Nanobody variants against a SUKH-3 immunity protein

The target is the SUKH-3 immunity protein of a toxin-antitoxin system from Actinomycetes.

Target sequence: MTRAAATGYDGLSSRQPPESELRAFLRDCFALGDEELFVGHADRVTEALAAIPADARFAAFCTYREVSGHFAMAFDVGIEGRLAERVGRREFAVRLAACFATYVLYGDTEPPGLWSLIRPDGSHLLAALHEDDDRYLLDVVTAPLPDKPGVRVDESLWQVH

Starting nanobody, numbered sequentially along the chain: QLQLVESGGGLVQAGGSLRLSCTASGFSFIMGWFRQGPGKEREFVASILWGVGITYYADSVKGRFTISRDNAKNTLYLQMNSLKSEDTAVYYCAAVDYFALSSAPDPELYDYWGKGTRVTVSS

Computed backbone of the complex, before any changes:
């Protein structure tokens, strides 16, 4: 029996849900008990952990912070390998996008320079992203975004990938 | 299987500085540095959590050593300043792929280890 490696599901969301709703989503997505999951704002994690027993152990550890541009939240979710075996990175992004009616962007493509973008309906696009500090803008996507008509569409990005 | 490769060790005079690096082949929740001096047991030096960069230090190195981590490159650093002869040791990079706060100083709870890099501090 081979133990699966822990991994991180990091990305951007076009909406920022309340922390309690993000926590409920993660608990349900990974089928976790309350004591197995940490969720907190990146700037306040140290303070939050000071109020928790030193022997606490988490199967999932989520931090988030506000960003701007086409996205409102950056998230980082570290998970044990057993959770990654049940819910892969794309499935996680699809569930997150559906739960909060949000776009989810994450990086899993090679070569570098393109990102995966999940729409609320679960469909998968490729995107090029411009980042300046914590401002994130979609440069080009592979299909139209109805609520972001200024974003350029270029279906040929699939051919480079 | 996570692989860890340390570099940056060497000979340095007391009061000097040295920076160690450790490249990991993949993700881990906690990365840390341990050291083993001549005739001594392996001891905790510092550790850092994935994501937000929360750090822990042994009392003997607080204020002199700084641990940091580049999560995108899976690389761990240890900046060692104001080095003393008692810092002479083989320094090991270690990693855990589960999160447990109490495991940070306990070497028996680390799953993965590098081969070490030697630091010698001369008077």
């Amino acid at each position: 029996m081979t133990r699966a490696a822990a991994t991180g599901y990091d990305g951007l969301s076009s909406r920022q849900p309340p922390e309690s709703e993000l926590r409920a989503f993660l608990r349900d997505c990974f089928a976790l008990g309350d004591e197995e999951l940490f969720v907190g704002h990146a700037d306040r994690v140290t303070e939050a952990l000071a109020a928790i027993p030193a022997d606490a152990r988490f199967a999932a550890f989520c931090t988030y912070r506000e960003v701007s541009g086409h996205f409102a939240m950056a998230f980082d979710v570290g998970i044990e390998g057993r959770l990654a075996e049940r819910v892969g990175r794309r499935e996680f992004a699809v569930r997150l996008a559906a739960c909060f009616a949000t776009y989810v962007l994450y990086g899993d493509t090679e070569p570098p320079g393109l990102w995966s973008l999940i729409r609320p309906d679960g469909s998968h696009l490729l995107a090029a992203l411009h980042e300046d500090d914590d401002r994130y803008l979609l440069d080009v996507v592979t299909a139209p975004l109805p609520d972001k008509p200024g974003v350029r569409v270029d279906e040929s990005l699939w051919q480079v990938h | 299987q996570l692989q860890l490769v340390e570099s940056g060790g060497g000979l340095v005079q007391a009061g000097g500085s040295l920076r160690l690096s450790c490249t990991a082949s993949g993700f881990s929740f906690i990365m840390g540095w341990f050291r083993q001096g001549p005739g001594k047991e392996r001891e905790f030096v510092a550790s850092i959590l994935w994501g937000v960069g929360i750090t822990y230090y042994a009392d003997s190195v607080k204020g002199r050593f700084t641990i940091s981590r580049d999560n995108a490159k899976n690389t761990l650093y240890l900046q060692m300043n104001s080095l003393k002869s008692e810092d002479t040791a083989v320094y090991y990079c270690a990693a855990v792929d589960y999160f447990a706060l109490s495991s940070a100083p306990d070497p028996e709870l680390y799953d993965y280890w590098g081969k070490g890099t030697r630091v010698t501090v001369s008077s």

Every structure and every statement about binding here comes from computation, not experiment.

The first variant of the starting nanobody is D97N/L101G. Binder D97 forms a salt bridge with target R3 and touches A6, while binder L101 lies against target L49 and A54 and makes a backbone hydrogen bond to A56. Predicted affinity decreases, and no reliable pose emerges. Losing either the charge or the leucine side chain could be responsible.

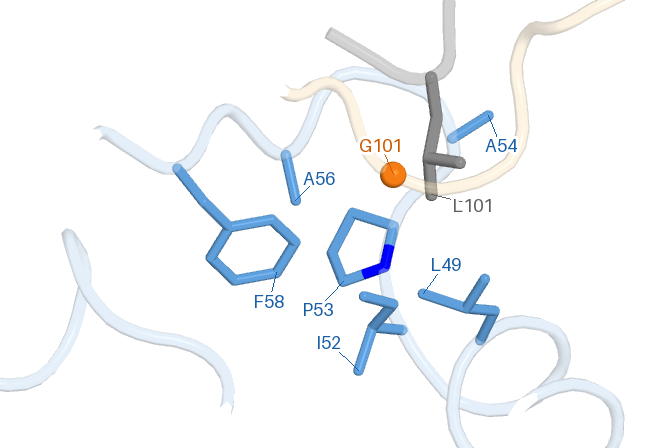
L101G near target L49, A54 and A56, with the old side chain gray, the new residue orange and the target's residues blue. Here and below, any dashes link polar atoms that lie close in one sampled model; the description keeps to bonds found in a majority of the models.

L101I changes that leucine alone, putting an isomer beside target L49 and A54. Predicted affinity is about the same, so the starting design remains the current lead. The isoleucine keeps both contacts and the backbone bond to target A56, and also reaches I52. This patch seems to accept either branched hydrophobic side chain.

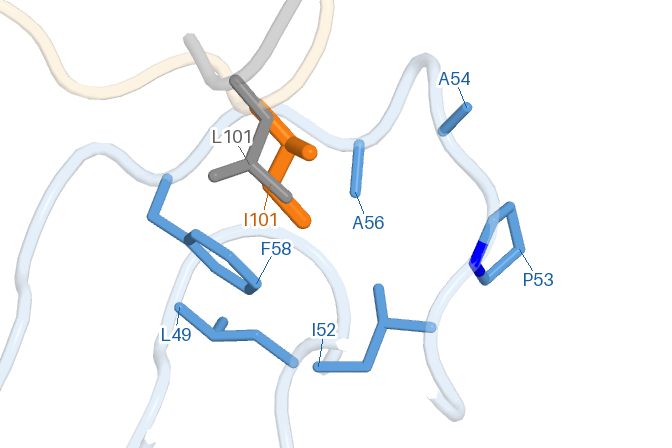
L101I beside target L49, I52, A54 and A56.

In F27E/I54S, the binder exchanges a phenylalanine resting on target A6, T7, G8 and G78, and an isoleucine touching target V45 and T46. The modelled interaction gets much weaker, and the binder cannot be placed with confidence. Both mutations replace hydrophobic groups with polar ones, which probably costs packing, though their effects cannot be separated.

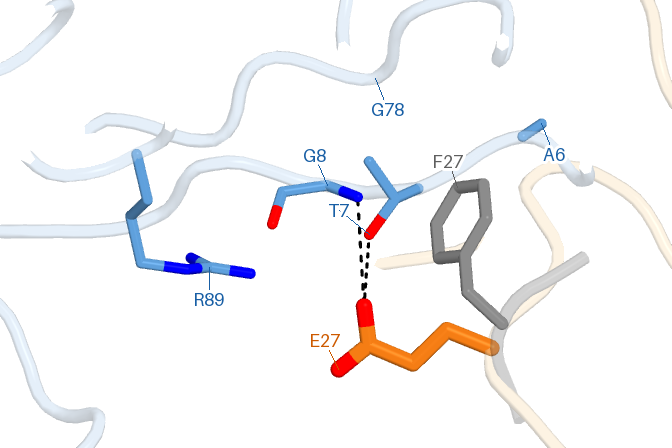
F27E with target A6, T7, G8 and G78.

I54L keeps a hydrophobic residue at the binder position facing target V45 and T46. The modelled interaction is essentially unchanged, and the mutation is not kept. Leucine only grazes target T46, which suggests that the isoleucine's exact contacts are dispensable.

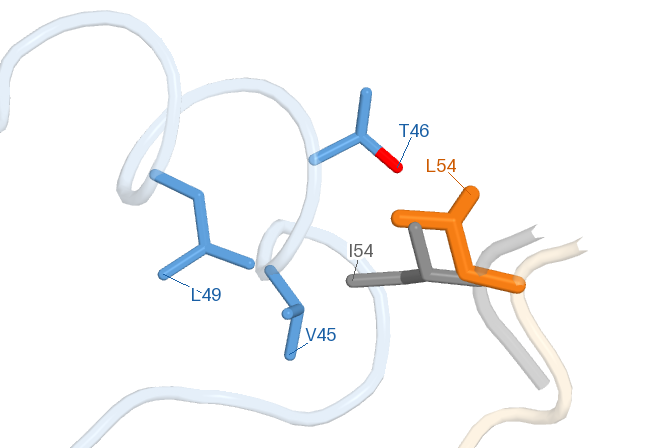
I54L beside target V45, T46 and L49.

F27K/S102R introduces two positive charges. Binder F27 covers target A6, T7, G8 and G78, and binder S102 shares a backbone hydrogen bond with target A54. The result is a decrease in predicted affinity, with no dependable pose. Target glycines leave backbone exposed for a flat ring to lie on, and lysine may do this poorly, but the bulky arginine could also contribute.

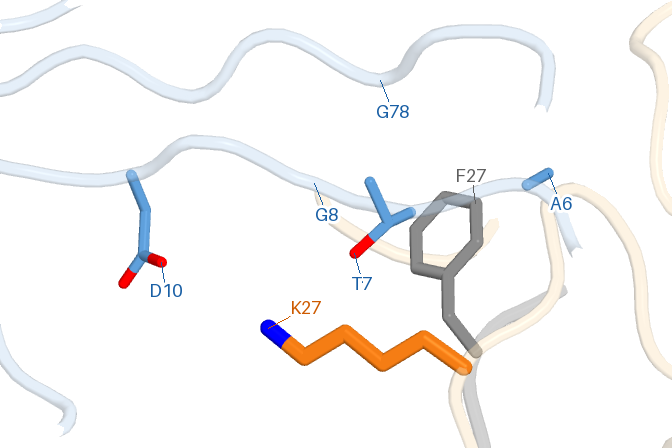
F27K near target A6, T7, G8, D10 and G78.

Y98R replaces the binder tyrosine that leans on target R57. The modelled interaction gets weaker. The new contacts are uncertain, but a likely reason is that an aromatic ring pairs well with the target's arginine, whereas a second arginine brings like charges together.

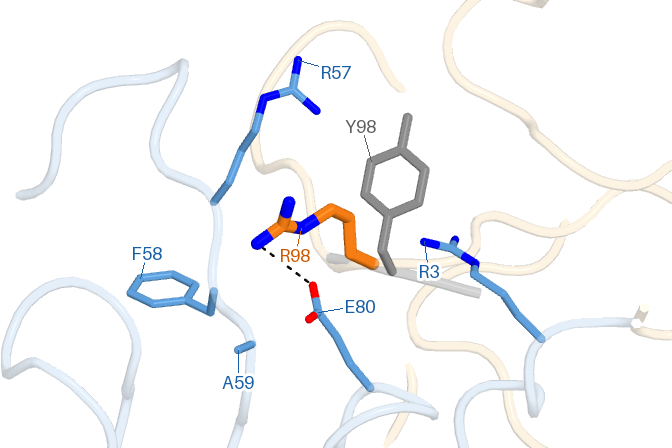
Y98R with target R3, R57, F58 and E80.

D97R reverses the charge of the binder aspartate that pairs with target R3 and touches A6. Predicted affinity decreases, leaving the starting design as the current lead. No trustworthy pose is available, but trading a salt bridge for repulsion would explain the result, and would fit the earlier decrease when D97N removed the charge alongside L101G.

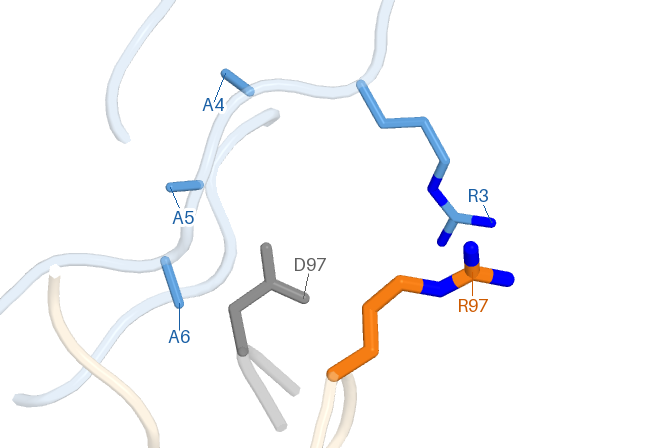
D97R beside target R3, A4, A5 and A6.

G51I adds a side chain where the binder's glycine has no stable contact with the target. Predicted affinity increases, and this variant becomes the current lead. The isoleucine meets target F61, D76 and V77. Its neighbors change too: binder V52 gains a contact with target F61, while binder W50 loses target D76, V77 and G78. Covering the hydrophobic F61 ring probably outweighs what the tryptophan gives up.

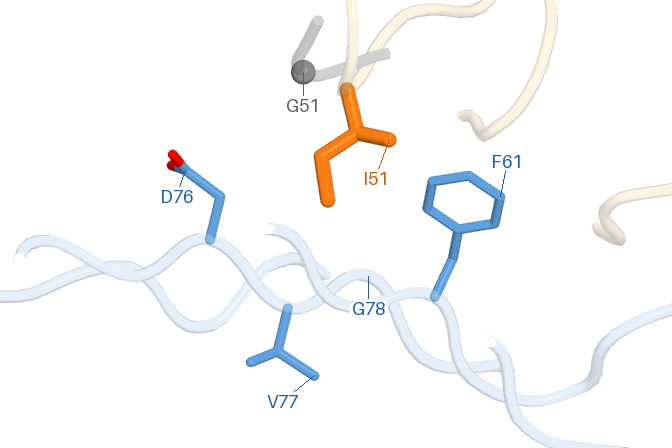
G51I with target F61, D76, V77 and G78.

I51W/S102N enlarges the binder residue now lying against target F61, D76 and V77, and changes the serine whose backbone bonds to target A54. The modelled interaction becomes far weaker, with no convincing placement of the binder. Tryptophan may be too large for the space against the target's strands, although an effect of the asparagine cannot be excluded.

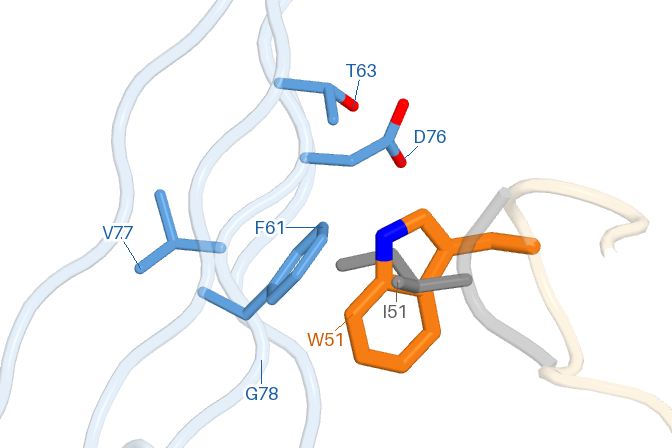
I51W near target F61, T63, D76, V77 and G78.

L49V shortens binder L49, which only brushes a target leucine that happens also to be L49. Predicted affinity decreases. The valine has no persistent contact with the target. So faint a lost contact hardly explains the outcome, and the leucine may instead help to shape the adjoining binder loop.

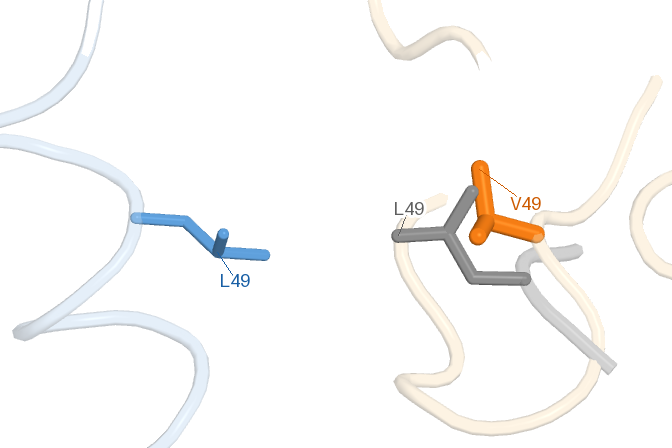
Binder mutation L49V beside the target's own L49.

F29L/Y98D alters two aromatic residues of the binder: F29, which sits against target A6, G78, I79 and E80, and Y98, which touches target R57. There is a large decrease in predicted affinity, and the pose is unresolved. An aspartate might be expected to pair with target R57, but any such attraction seems too small to compensate for removing two rings. Neither mutation is isolated here.

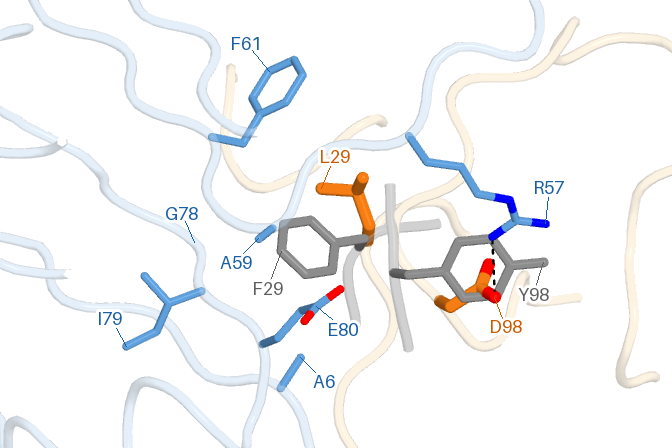
F29L/Y98D with target A6, R57, G78, I79 and E80.

A100E/L109K places charges at binder A100, which lightly touches target A56 and R57, and at binder L109, which has no lasting target contact. The modelled interaction gets stronger, and both mutations join G51I in the current lead. The glutamate rests against target D55, while the lysine still has no steady partner on the target. Nearby, binder L101 gains a backbone hydrogen bond to target A54, and binder S102 now packs against that alanine. Because glutamate and aspartate are both acidic, a better seated loop is a more plausible reason than attraction between them. Either mutation could be the cause.

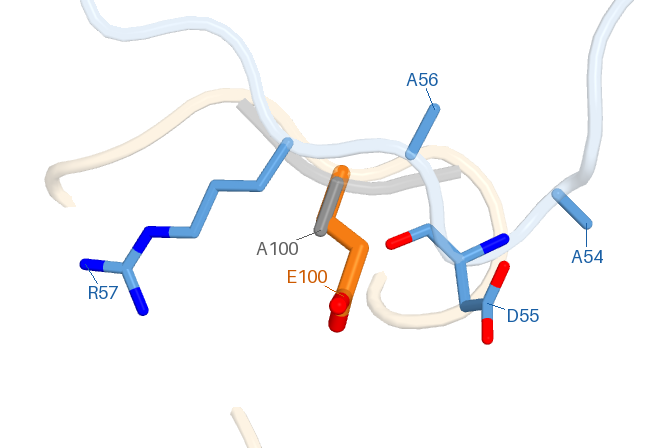
A100E beside target A54, D55, A56 and R57.

V52T swaps a methyl group for a hydroxyl on the binder valine that contacts target V45 and F61. Predicted affinity increases, so the current lead takes on this mutation as well. Threonine touches the same two residues, presumably because its branched shape resembles valine's. The contacts do not explain the gain.

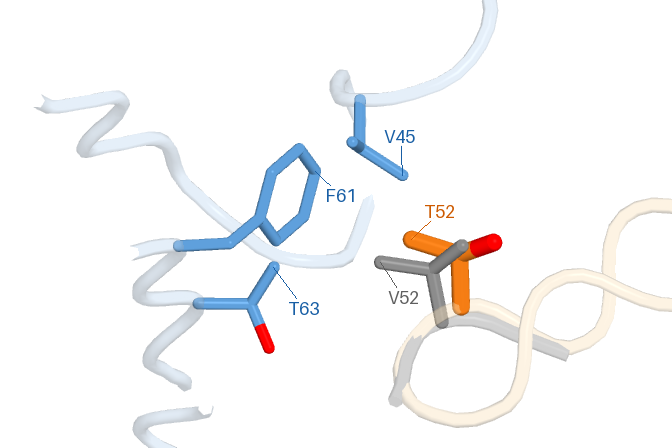
V52T with target V45, F61 and T63.

I54F puts a ring at binder position 54, where the current lead's isoleucine touches target T46. Predicted affinity decreases sharply. Phenylalanine still contacts T46, so no lost partner accounts for this. Since leucine is tolerated in the starting design, the ring may simply be too bulky or rigid beside this target helix.

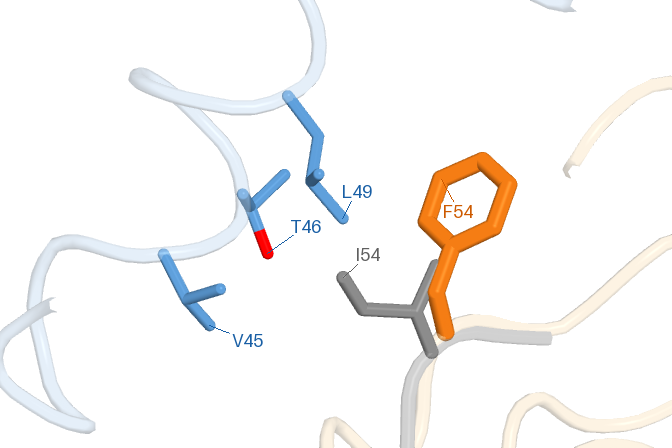
I54F beside target V45, T46 and L49.

D97S/Y112R changes two binder residues near target R3: the aspartate forms a salt bridge with it, and the tyrosine just reaches it. A much weaker modelled interaction follows, without a reliable pose. Removing an acid and adding a base probably makes the region unwelcoming to the target's arginine, though the share of each mutation is unknown.

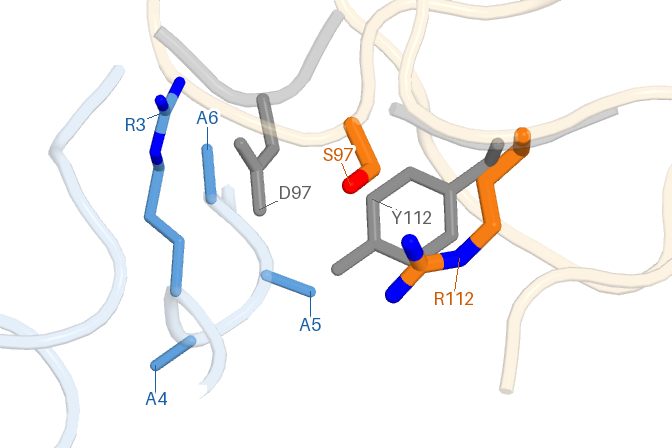
D97S/Y112R near target R3, A4, A5 and A6.

F29R replaces the binder ring that lies across target A6, G78, I79 and E80. The modelled interaction gets far weaker, and the arginine's contacts cannot be assigned with confidence. Target E80 offers an opposite charge, yet the patch appears to depend more on flat, nonpolar packing, which also fits the result for F29L/Y98D.

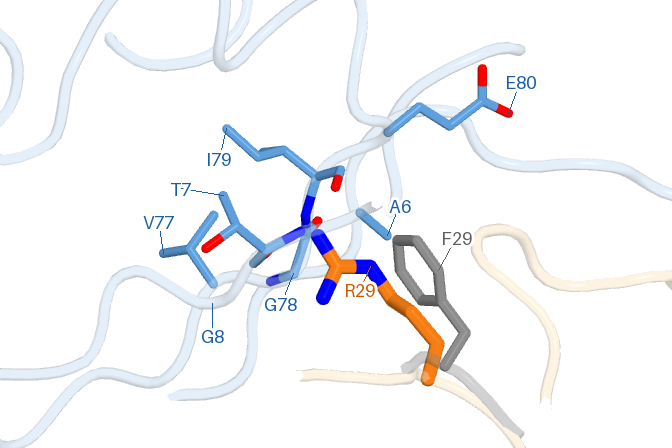
F29R overlaid on the earlier design's pose, with target A6, G78, I79 and E80.

The best design in the series is G51I/V52T/A100E/L109K. Its predicted affinity is far higher than that of the starting nanobody, and its interface is modelled with confidence.

Final sequence: QLQLVESGGGLVQAGGSLRLSCTASGFSFIMGWFRQGPGKEREFVASILWITGITYYADSVKGRFTISRDNAKNTLYLQMNSLKSEDTAVYYCAAVDYFELSSAPDPEKYDYWGKGTRVTVSS

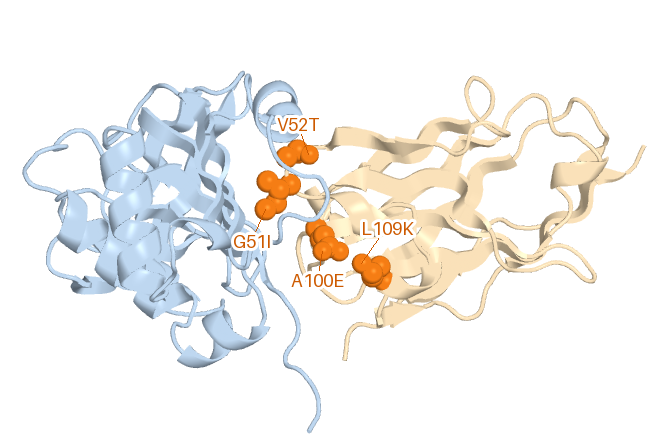
The whole final complex, with the target pale blue, the binder pale orange and the side chains that differ from the start as orange spheres.

Against this target, the predictions favor aromatic rings at binder positions 27 and 29, covering the surface around target A6, G8, G78 and I79. They favor a medium-sized hydrophobic residue at 51, where isoleucine ends up against target F61 and T63, together with threonine at 52 against target V45 and F61. Isoleucine and leucine both suit binder position 54 beside target T46, and leucine is preferred to valine at binder position 49.

In the binder's long loop, the favored arrangement has the acids D97 and D111 paired with target R3, and Y98 against target R57 and E80. Binder F99 contacts target L49, F58 and F61 and bonds to the F58 backbone, although neither F99 nor D111 is varied here. Leucine or isoleucine suits position 101, and the backbones of binder L101 and S102 hold target A54. Binder E100 and K109 are supported only as a pair.

The predictions argue against arginine at binder positions 29, 97 and 98, and against phenylalanine at 54. With less certainty, because the evidence comes from paired mutations, they also disfavor a charge at 27, tryptophan at 51, a neutral residue at 97 and glycine at 101.